# Fitting an antibody to a greasy patch with charged neighbours

This site asks a binder to cover nonpolar helical side chains while accommodating nearby acids, an arginine and polar backbone groups. The target is a Ruminococcus protein of the transposon-transfer assisting family, and the binder is an antibody Fv. All structures here are modelled, so every binding effect is a prediction rather than a measurement.

Target: MKDFTVEELNFLCILRDIDRKDTINNIVEATPYIADDDVRKIGERLLVTLETMTDAEYNDISFDETFEE

Starting design: VH: EVQLVQSGAEVKKPGESLKISCKGSGYSFSDNLIGWVRQMPGKGLEWMGIINTSMPLMRYSPSFQGQVTISADKSITTAYLQWSSLKASDTAMYYCARVNYSYGAIILDLWGQGTLVTVSS VL: DIVMTQTPLSSPVTLGQPASISCRSSQSLQRSSGVNLLSWLQQRPGQPPRLLIYEVSNRASGVPDRFSGSGAGTDFTLKISRVEAEDVGVYYCMQNLSYPLTFGGGTKVEIK

The predicted pose of the binder on its target:
Amino acid sequence: MKDFTVEELNFLCILRDIDRKDTINNIVEATPYIADDDVRKIGERLLVTLETMTDAEYNDISFDETFEE
Amino acid sequence: EVQLVQSGAEVKKPGESLKISCKGSGYSFSDNLIGWVRQMPGKGLEWMGIINTSMPLMRYSPSFQGQVTISADKSITTAYLQWSSLKASDTAMYYCARVNYSYGAIILDLWGQGTLVTVSS
Amino acid sequence: DIVMTQTPLSSPVTLGQPASISCRSSQSLQRSSGVNLLSWLQQRPGQPPRLLIYEVSNRASGVPDRFSGSGAGTDFTLKISRVEAEDVGVYYCMQNLSYPLTFGGGTKVEIK
């Protein structure tokens, strides 16, 4: 998955870690404490994306203003 | 000119509550990632946590989880650091810093002036 | 947590002479892409910290070219090629590979 929205990247940069599985776990652990429903839905969508991507794809995620191809 | 402006110095007693603020000023304050850093007197820097003020979404350093509350008011682009019951060991300088992720990593590229919190009997 | 160890604790230098500050991490700061997530901060007396160097070797805006960074993996160096009076202060390395972000203990640069 090379196309993240700005909001998805902003969410991900808070909870990301070294590897994909740790990042997934961070999001799972944080989600029950997110009060804003729209923010919680971003986390839920990201979980699906992260679960379906490879570790190599995860390591290639860019947090700059332009998306990778 | 972009700045992070923090609330003024505080002198408090143990057990009192406190909320300090960090507000962006200037027209280029569009990123809402704010980190909080503690510097105890004569000591180094300690990461406390980060917030995206527009969501909001926060993540604490484990050693500060449950010790402070990081919050935001997204309508005025302001982050807060809050104690429900101060201890003398909370005496420190507290900095906010802008977190920039557009460099491929989290970096702290703009710092507030600091808020000195003194907690003594 | 990734432990960051700086040496020396204090670096008194003669004006115009070089200074070198070492930072070691308890684990590699290198991502699979090859990028190392290590920054250097400067704190002048009585001032907040200021970003000097990010991603090992990239100078932040307004940072003079007498500051340079190098290293990879677990071993990193900040160099000041010719120390000036305004360079007095404490220098911190910081890693942002793994949460929580962690800092070295600081190196005080002072004029002897």
């Amino acid at each position: 998955m090379k196309d993240f929205t700005v909001e998805e990247l902003n969410f991900l940069c808070i909870l990301r870690d070294i590897d994909r599985k740790d990042t997934i776990n961070n999001i799972v652990e944080a989600t029950p404490y997110i009060a804003d429903d729209d923010v919680r839905k971003i986390g839920e969508r990201l979980l699906v994306t992260l679960e379906t991507m490879t570790d190599a794809e995860y390591n290639d995620i860019s947090f700059d203003e332009t998306f990778e191809e | 000119e972009v700045q992070l402006v923090q609330s003024g110095a505080e002198v408090k007693k143990p057990g009192e509550s406190l909320k300090i603020s960090c507000k962006g000023s200037g027209y280029s304050f569009s990123d809402n990632l704010i980190g909080w850093v503690r510097q105890m007197p004569g000591k180094g820097l300690e990461w406390m946590g980060i917030i995206n003020t527009s969501m909001p979404l926060m993540r604490y350093s484990p050693s500060f989880q449950g010790q402070v509350t990081i919050s935001a008011d997204k309508s005025i682009t302001t982050a807060y650091l809050q104690w429900s019951s101060l201890k003398a060991s909370d005496t420190a300088m507290y900095y906010c810093a802008r977190v920039n992720y557009s460099y491929g990593a989290i970096i702290l590229d703009l710092w507030g002036q600091g808020t000195l919190v003194t907690v003594s009997s | 947590d990734i432990v960051m160890t700086q040496t020396p604790l204090s670096s008194p230098v003669t004006l115009g002479q070089p200074a070198s500050i070492s930072c070691r991490s308890s684990q590699s700061l290198q991502r699979s892409s090859g990028v190392n997530l290590l920054s250097w901060l400067q704190q002048r007396p009585g001032q907040p910290p200021r970003l000097l160097i990010y991603e090992v070797s990239n100078r932040a805006s307004g940072v003079p070219d007498r500051f340079s960074g190098s290293g990879a993996g677990t071993d990193f160096t900040l160099k000041i090629s010719r120390v000036e009076a305004e360079d007095v202060g404490v220098y911190y390395c910081m890693q942002n590979l793994s949460y929580p972000l962690t800092f070295g203990g600081g190196t005080k640069v002072e004029i002897k």

H: and L: mark the binder's heavy and light chains, each numbered sequentially; unprefixed residues belong to the target. Each variant is built on and compared with the template, the best design so far.

## Variant 1

Q: How does the starting design respond to H:I51L + H:R59L + H:Y101F + H:I106L?

A: Computed binding goes down sharply, and no reliable pose emerges. In CDR-H2, H:R59 pairs with D17 and hydrogen-bonds to the backbone of I14 and R16. A leucine side chain can do neither, which plausibly contributes.

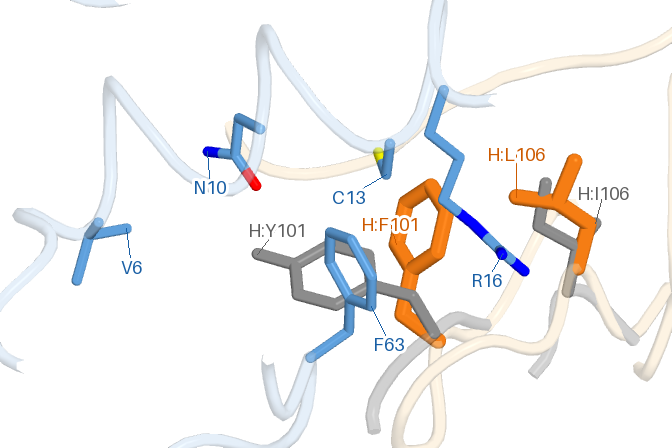
H:Y101F + H:I106L overlaid on the template pose near C13 and F63, with old side chains gray, new ones orange and target residues blue. Each close-up shows one of several predicted models, with close polar atoms joined by dashes; only those that persist from model to model count as bonds in the text.

## Variant 2

Q: What follows from H:A105W + L:S32T + L:S98T?

A: Computed binding goes down, leaving the pose uncertain. H:A105 only grazes R16, and tryptophan may be too bulky there. The threonines could also disturb L:S32's hydrogen bond to N59 or L:S98's contact with I18.

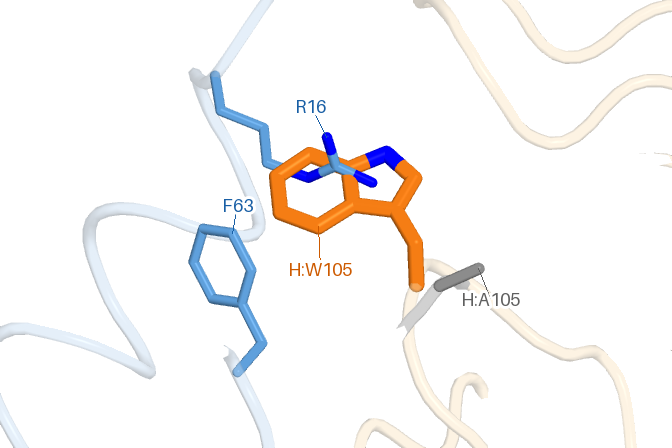
H:A105W overlaid on the template pose beside R16 and F63.

## Variant 3

Q: How does H:P56I + H:L57P + H:R59Y + L:S98T fare?

A: Computed binding goes far down, with no dependable pose. H:L57 nestles among F11, I14, L15 and I34. Proline probably covers these poorly, while tyrosine removes the charge that H:R59 offers D17.

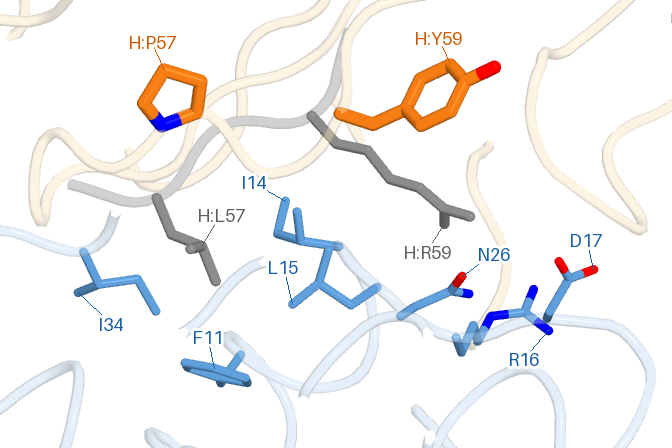
H:L57P + H:R59Y overlaid on the template pose near F11, I14 and D17.

## Variant 4

Q: What does H:I50E + H:L57W + H:I106V + L:L97W do?

A: It sends computed binding steeply down, and the pose is unresolved. Glutamate puts charge where H:I50 meets nonpolar I14. The tryptophans may crowd the F11 patch and L:L97's partner, I18.

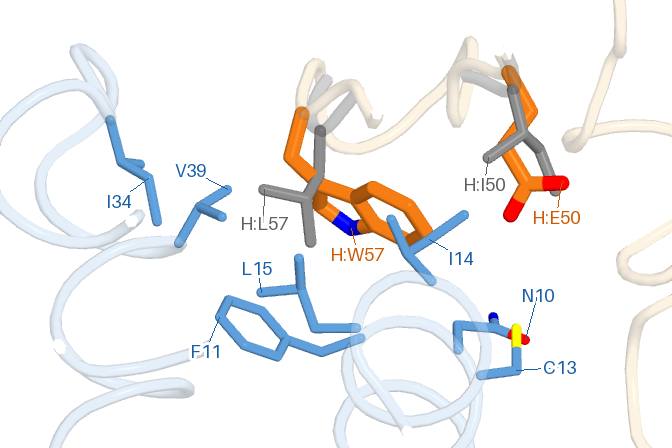
H:I50E + H:L57W overlaid on the template pose near F11, I14 and I34.

## Variant 5

Q: What happens with H:I51W + H:N52F + H:P56I?

A: Computed binding goes down heavily, without a trustworthy pose. Of the original residues, only H:N52 rests firmly against the target, at I14. Adding two aromatic side chains and removing a proline might reshape CDR-H2.

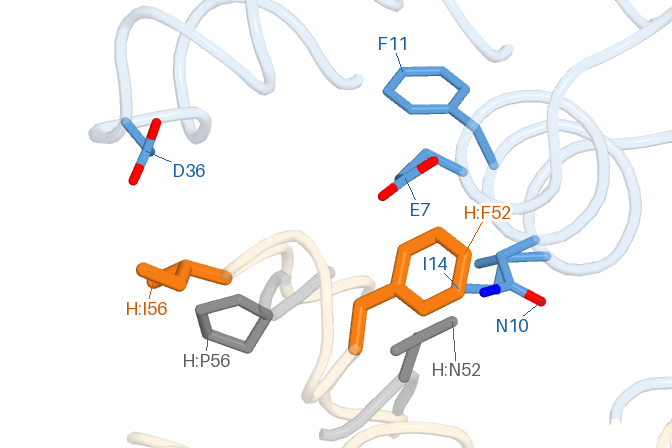
H:N52F + H:P56I with N10, F11 and I14.

## Variant 6

Q: Where does H:L57D + H:R59Y + L:R31K + L:Y99F lead?

A: Computed binding goes far down, and placement is uncertain. Burying aspartate in H:L57's greasy surroundings should be costly, and H:R59's backbone-binding guanidinium disappears too.

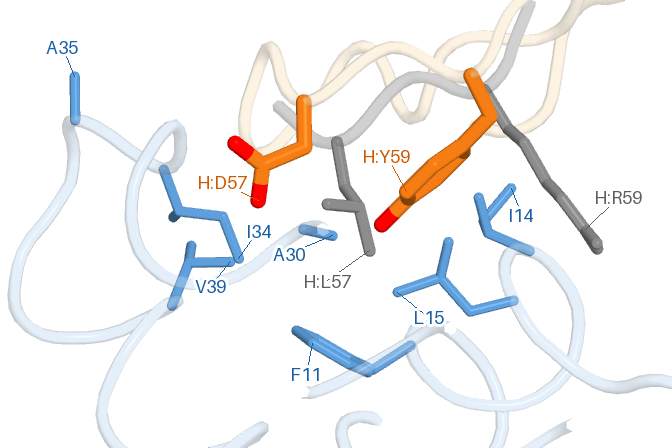
H:L57D + H:R59Y overlaid on the template pose near F11, L15 and I34.

## Variant 7

Q: How does H:L33M + H:I51Y + H:Y101E compare?

A: Computed binding goes down sharply, with no reliable pose. H:L33 lies against C13 and I14, and H:Y101 against C13 and F63. Glutamate may suit that nonpolar surface poorly, although either other mutation could contribute.

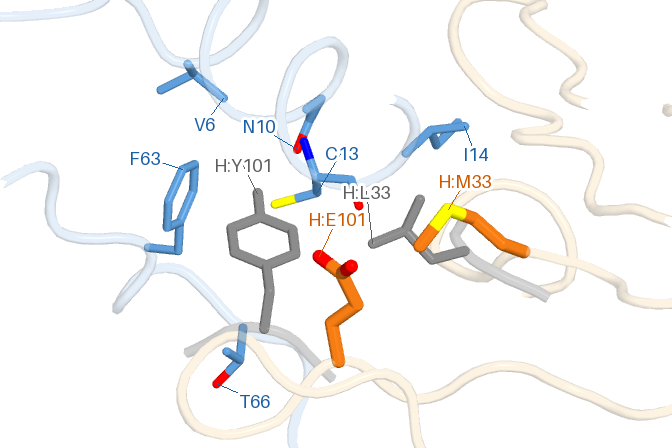
H:L33M + H:Y101E with C13, I14 and F63.

## Variant 8

Q: What comes of H:I51Q + H:L57I + L:S32L?

A: Computed binding goes down, and the pose becomes doubtful. Isoleucine branches closer to the backbone than H:L57 and may fit the F11 patch less well. Leucine also lacks the hydroxyl that L:S32 offers N59.

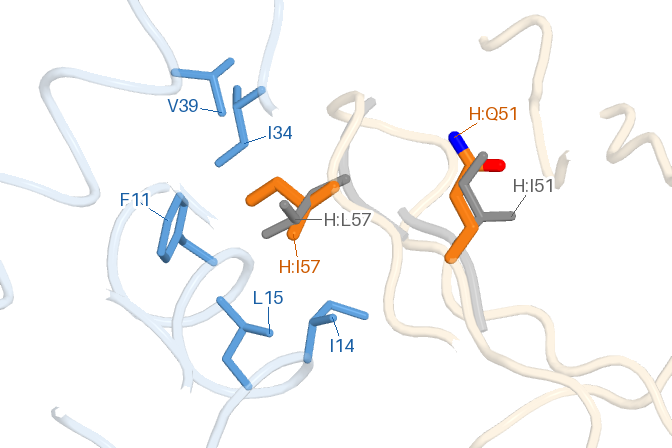
H:I51Q + H:L57I with F11, I14 and L15.

## Variant 9

Q: What is the effect of H:P56H + H:Y101S + L:S98V?

A: Computed binding stays about level. H:S101 keeps the C13 contact but loses F63, L:V98 only brushes I18, and H:H56 finds no steady partner. The tyrosine ring appears dispensable in this combination.

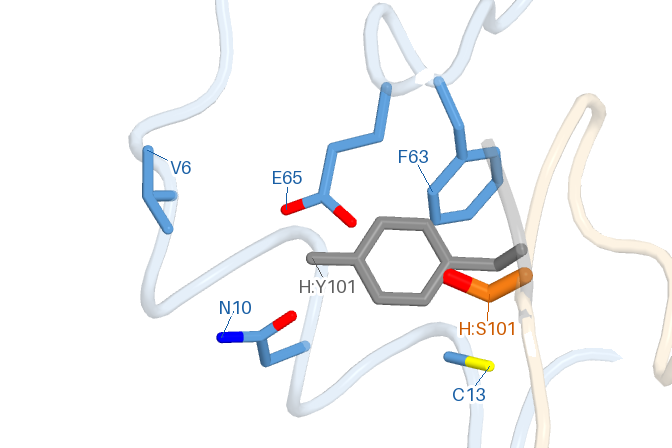
H:Y101S with N10, C13 and F63.

## Variant 10

Q: How does H:R59P + H:S102D + L:R31E turn out?

A: Computed binding goes steeply down, with no settled pose. Glutamate could relieve L:R31's repulsion with R16, but proline removes H:R59's hydrogen-bond donors, and aspartate replaces a serine near acidic D64. Those costs may dominate.

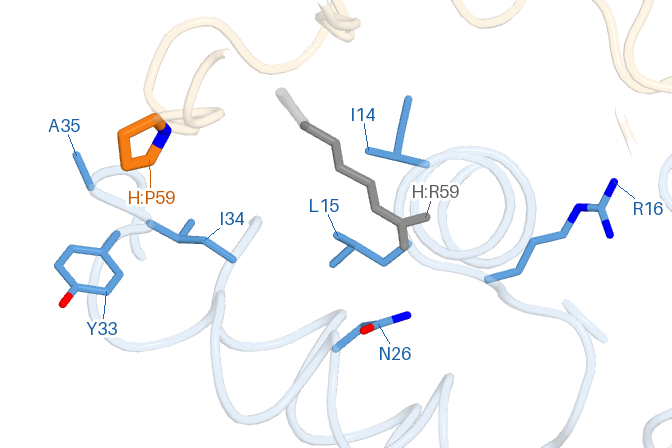
H:R59P overlaid on the template pose near I14, L15 and R16.

## Variant 11

Q: What about H:L57M + H:R59L + H:Y101T + L:S32L?

A: Computed binding goes down, without a dependable pose. Methionine keeps H:L57's hydrophobic character, but the new leucines replace side chains that bond to D17, nearby backbone and N59, a plausible cost.

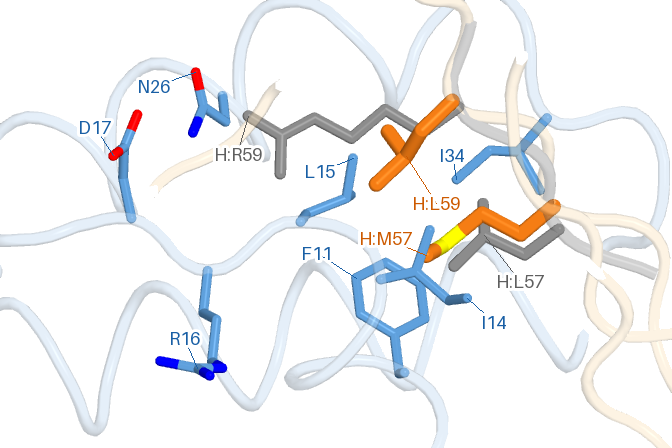
H:L57M + H:R59L overlaid on the template pose near F11, I14 and D17.

## Variant 12

Q: What does H:S102Y do alone?

A: Computed binding is essentially unchanged. Serine skims F63 and D64, and tyrosine merely skims F63 and E65, so the ring apparently buries little. Elsewhere, L:S32 loses its hydrogen bond to N59.

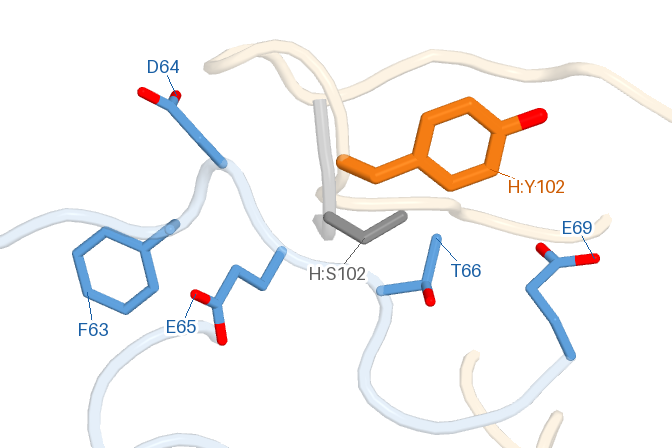
H:S102Y with F63, D64 and E65.

## Variant 13

Q: How does H:I50L + L:R31Y + L:S32F + L:Y99I perform?

A: Computed binding holds roughly steady, so the starting design remains the template. L:Y31 hydrogen-bonds to R16, removing a repulsion, and L:F32 lies against I18 and N59, but both positions give up hydrogen bonds to N59. H:L50 still covers I14, which L:I99 only grazes. Gains and losses may cancel.

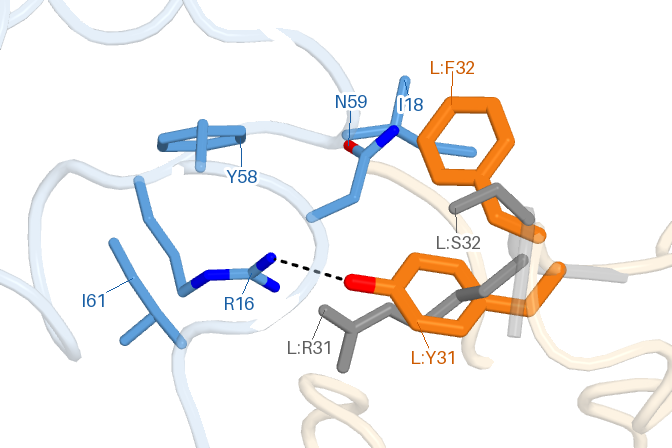
L:R31Y + L:S32F with R16, I18 and N59.

## Variant 14

Q: What does H:Y101R do alone?

A: Computed binding goes up, and this variant becomes the template. The CDR-H3 arginine keeps C13, trades F63 for F67 and hydrogen-bonds to the L9 backbone. Its long stem and polar tip seem to suit this mixed surface. The pose shifts, adding backbone bonds to L15 from H:R59 and to C13 from L:Y99, while L:S32's bond moves to the N59 backbone.

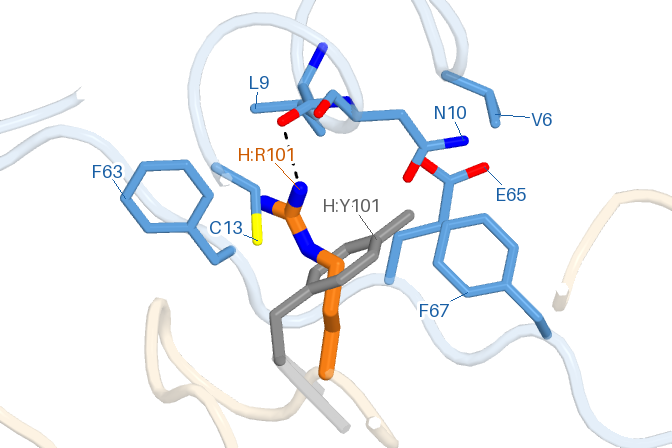
H:Y101R with L9, C13, F63 and F67.

## Variant 15

Q: How does the template respond to H:D31L?

A: Computed binding hardly moves, and the mutation is not kept. Neither residue steadily contacts the target from this CDR-H1 position, so leucine presumably finds nothing to bury.

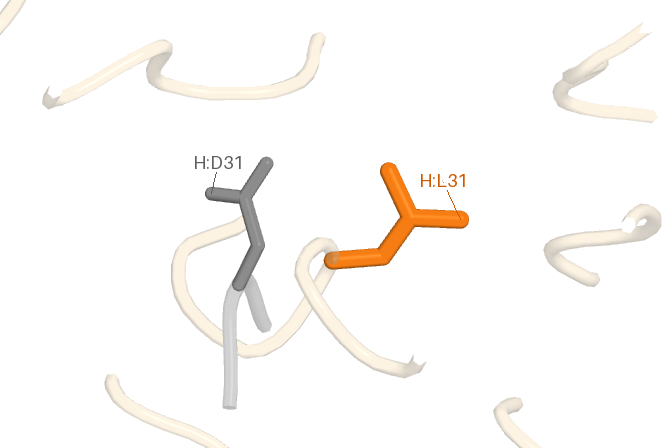
H:D31L with the template overlaid on the new pose and no target residue close enough to draw.

## Variant 16

Q: What follows from H:D31N + H:A105L + H:I106L?

A: Computed binding goes up, and all three mutations enter the template. H:L105 presses against R16 and F63, which alanine only grazes, while H:N31 and H:L106 make just faint contacts. H:R101 gains backbone hydrogen bonds with F63 and E65. Leucine filling a gap is a reasonable explanation, but no mutation is isolated.

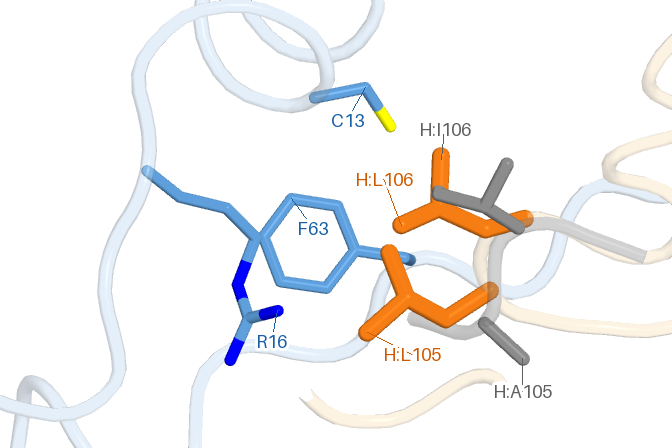
H:A105L + H:I106L with C13, R16 and F63.

## Variant 17

Q: What happens with H:N52A + H:T53V + L:S33K + L:N96D?

A: Computed binding goes up, and all four are kept. H:A52 meets I14 as asparagine does, but without a polar amide, and H:V53 has no steady partner. L:K33 and L:D96 lightly touch the oppositely charged D60 and R16, respectively. Elsewhere, packing grows at V6, N10 and N59, while losses include H:R59's salt bridge and H:L105's packing against R16. Charge matching may help, though these mixed changes do not settle the cause.

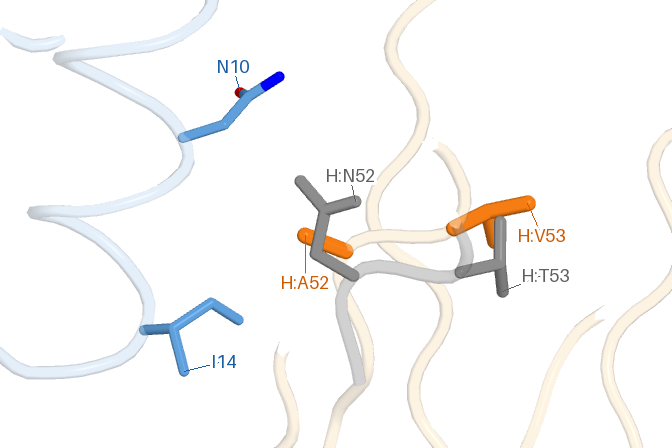
H:N52A + H:T53V with N10 and I14.

## What this target wants

Variant 17, which also carries the mutations of variants 14 and 16, is the overall best. Its modelled interface is confident, and its computed binding is far above that of the start.

Final design: VH: EVQLVQSGAEVKKPGESLKISCKGSGYSFSNNLIGWVRQMPGKGLEWMGIIAVSMPLMRYSPSFQGQVTISADKSITTAYLQWSSLKASDTAMYYCARVNRSYGLLILDLWGQGTLVTVSS VL: DIVMTQTPLSSPVTLGQPASISCRSSQSLQRSKGVNLLSWLQQRPGQPPRLLIYEVSNRASGVPDRFSGSGAGTDFTLKISRVEAEDVGVYYCMQDLSYPLTFGGGTKVEIK

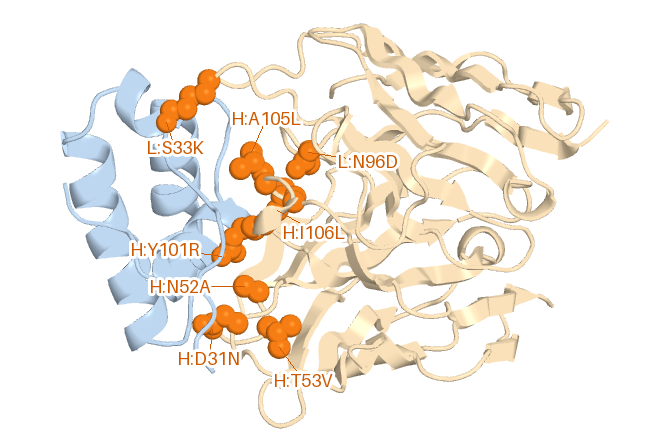
The final complex, with the target pale blue, the binder pale orange and side chains that differ from the start as orange spheres.

The predictions favor nonpolar cover around F11 and I14, supplied by H:L33, H:I50, H:A52, H:M55 and H:L57. Beside it, they favor arginines that both pack and donate hydrogen bonds. In the final model, H:R59 grips the backbone from I14 to R16, while H:R101 bonds to N10 and lies against C13 and F63. A medium aliphatic side chain, H:L105, adds cover on F63. The light chain contributes polar side chains at L:R31 and L:S32 near N59, packing against I18 from L:L97 and L:S98, and a bond from L:Y99 to the C13 backbone.

The predictions argue against acids facing the greasy patch, and against new prolines or bulky aromatics in CDR-H2. Computed binding goes down in every variant that replaces H:I51, H:L57 or H:R59, so these are best retained, although none is tested alone.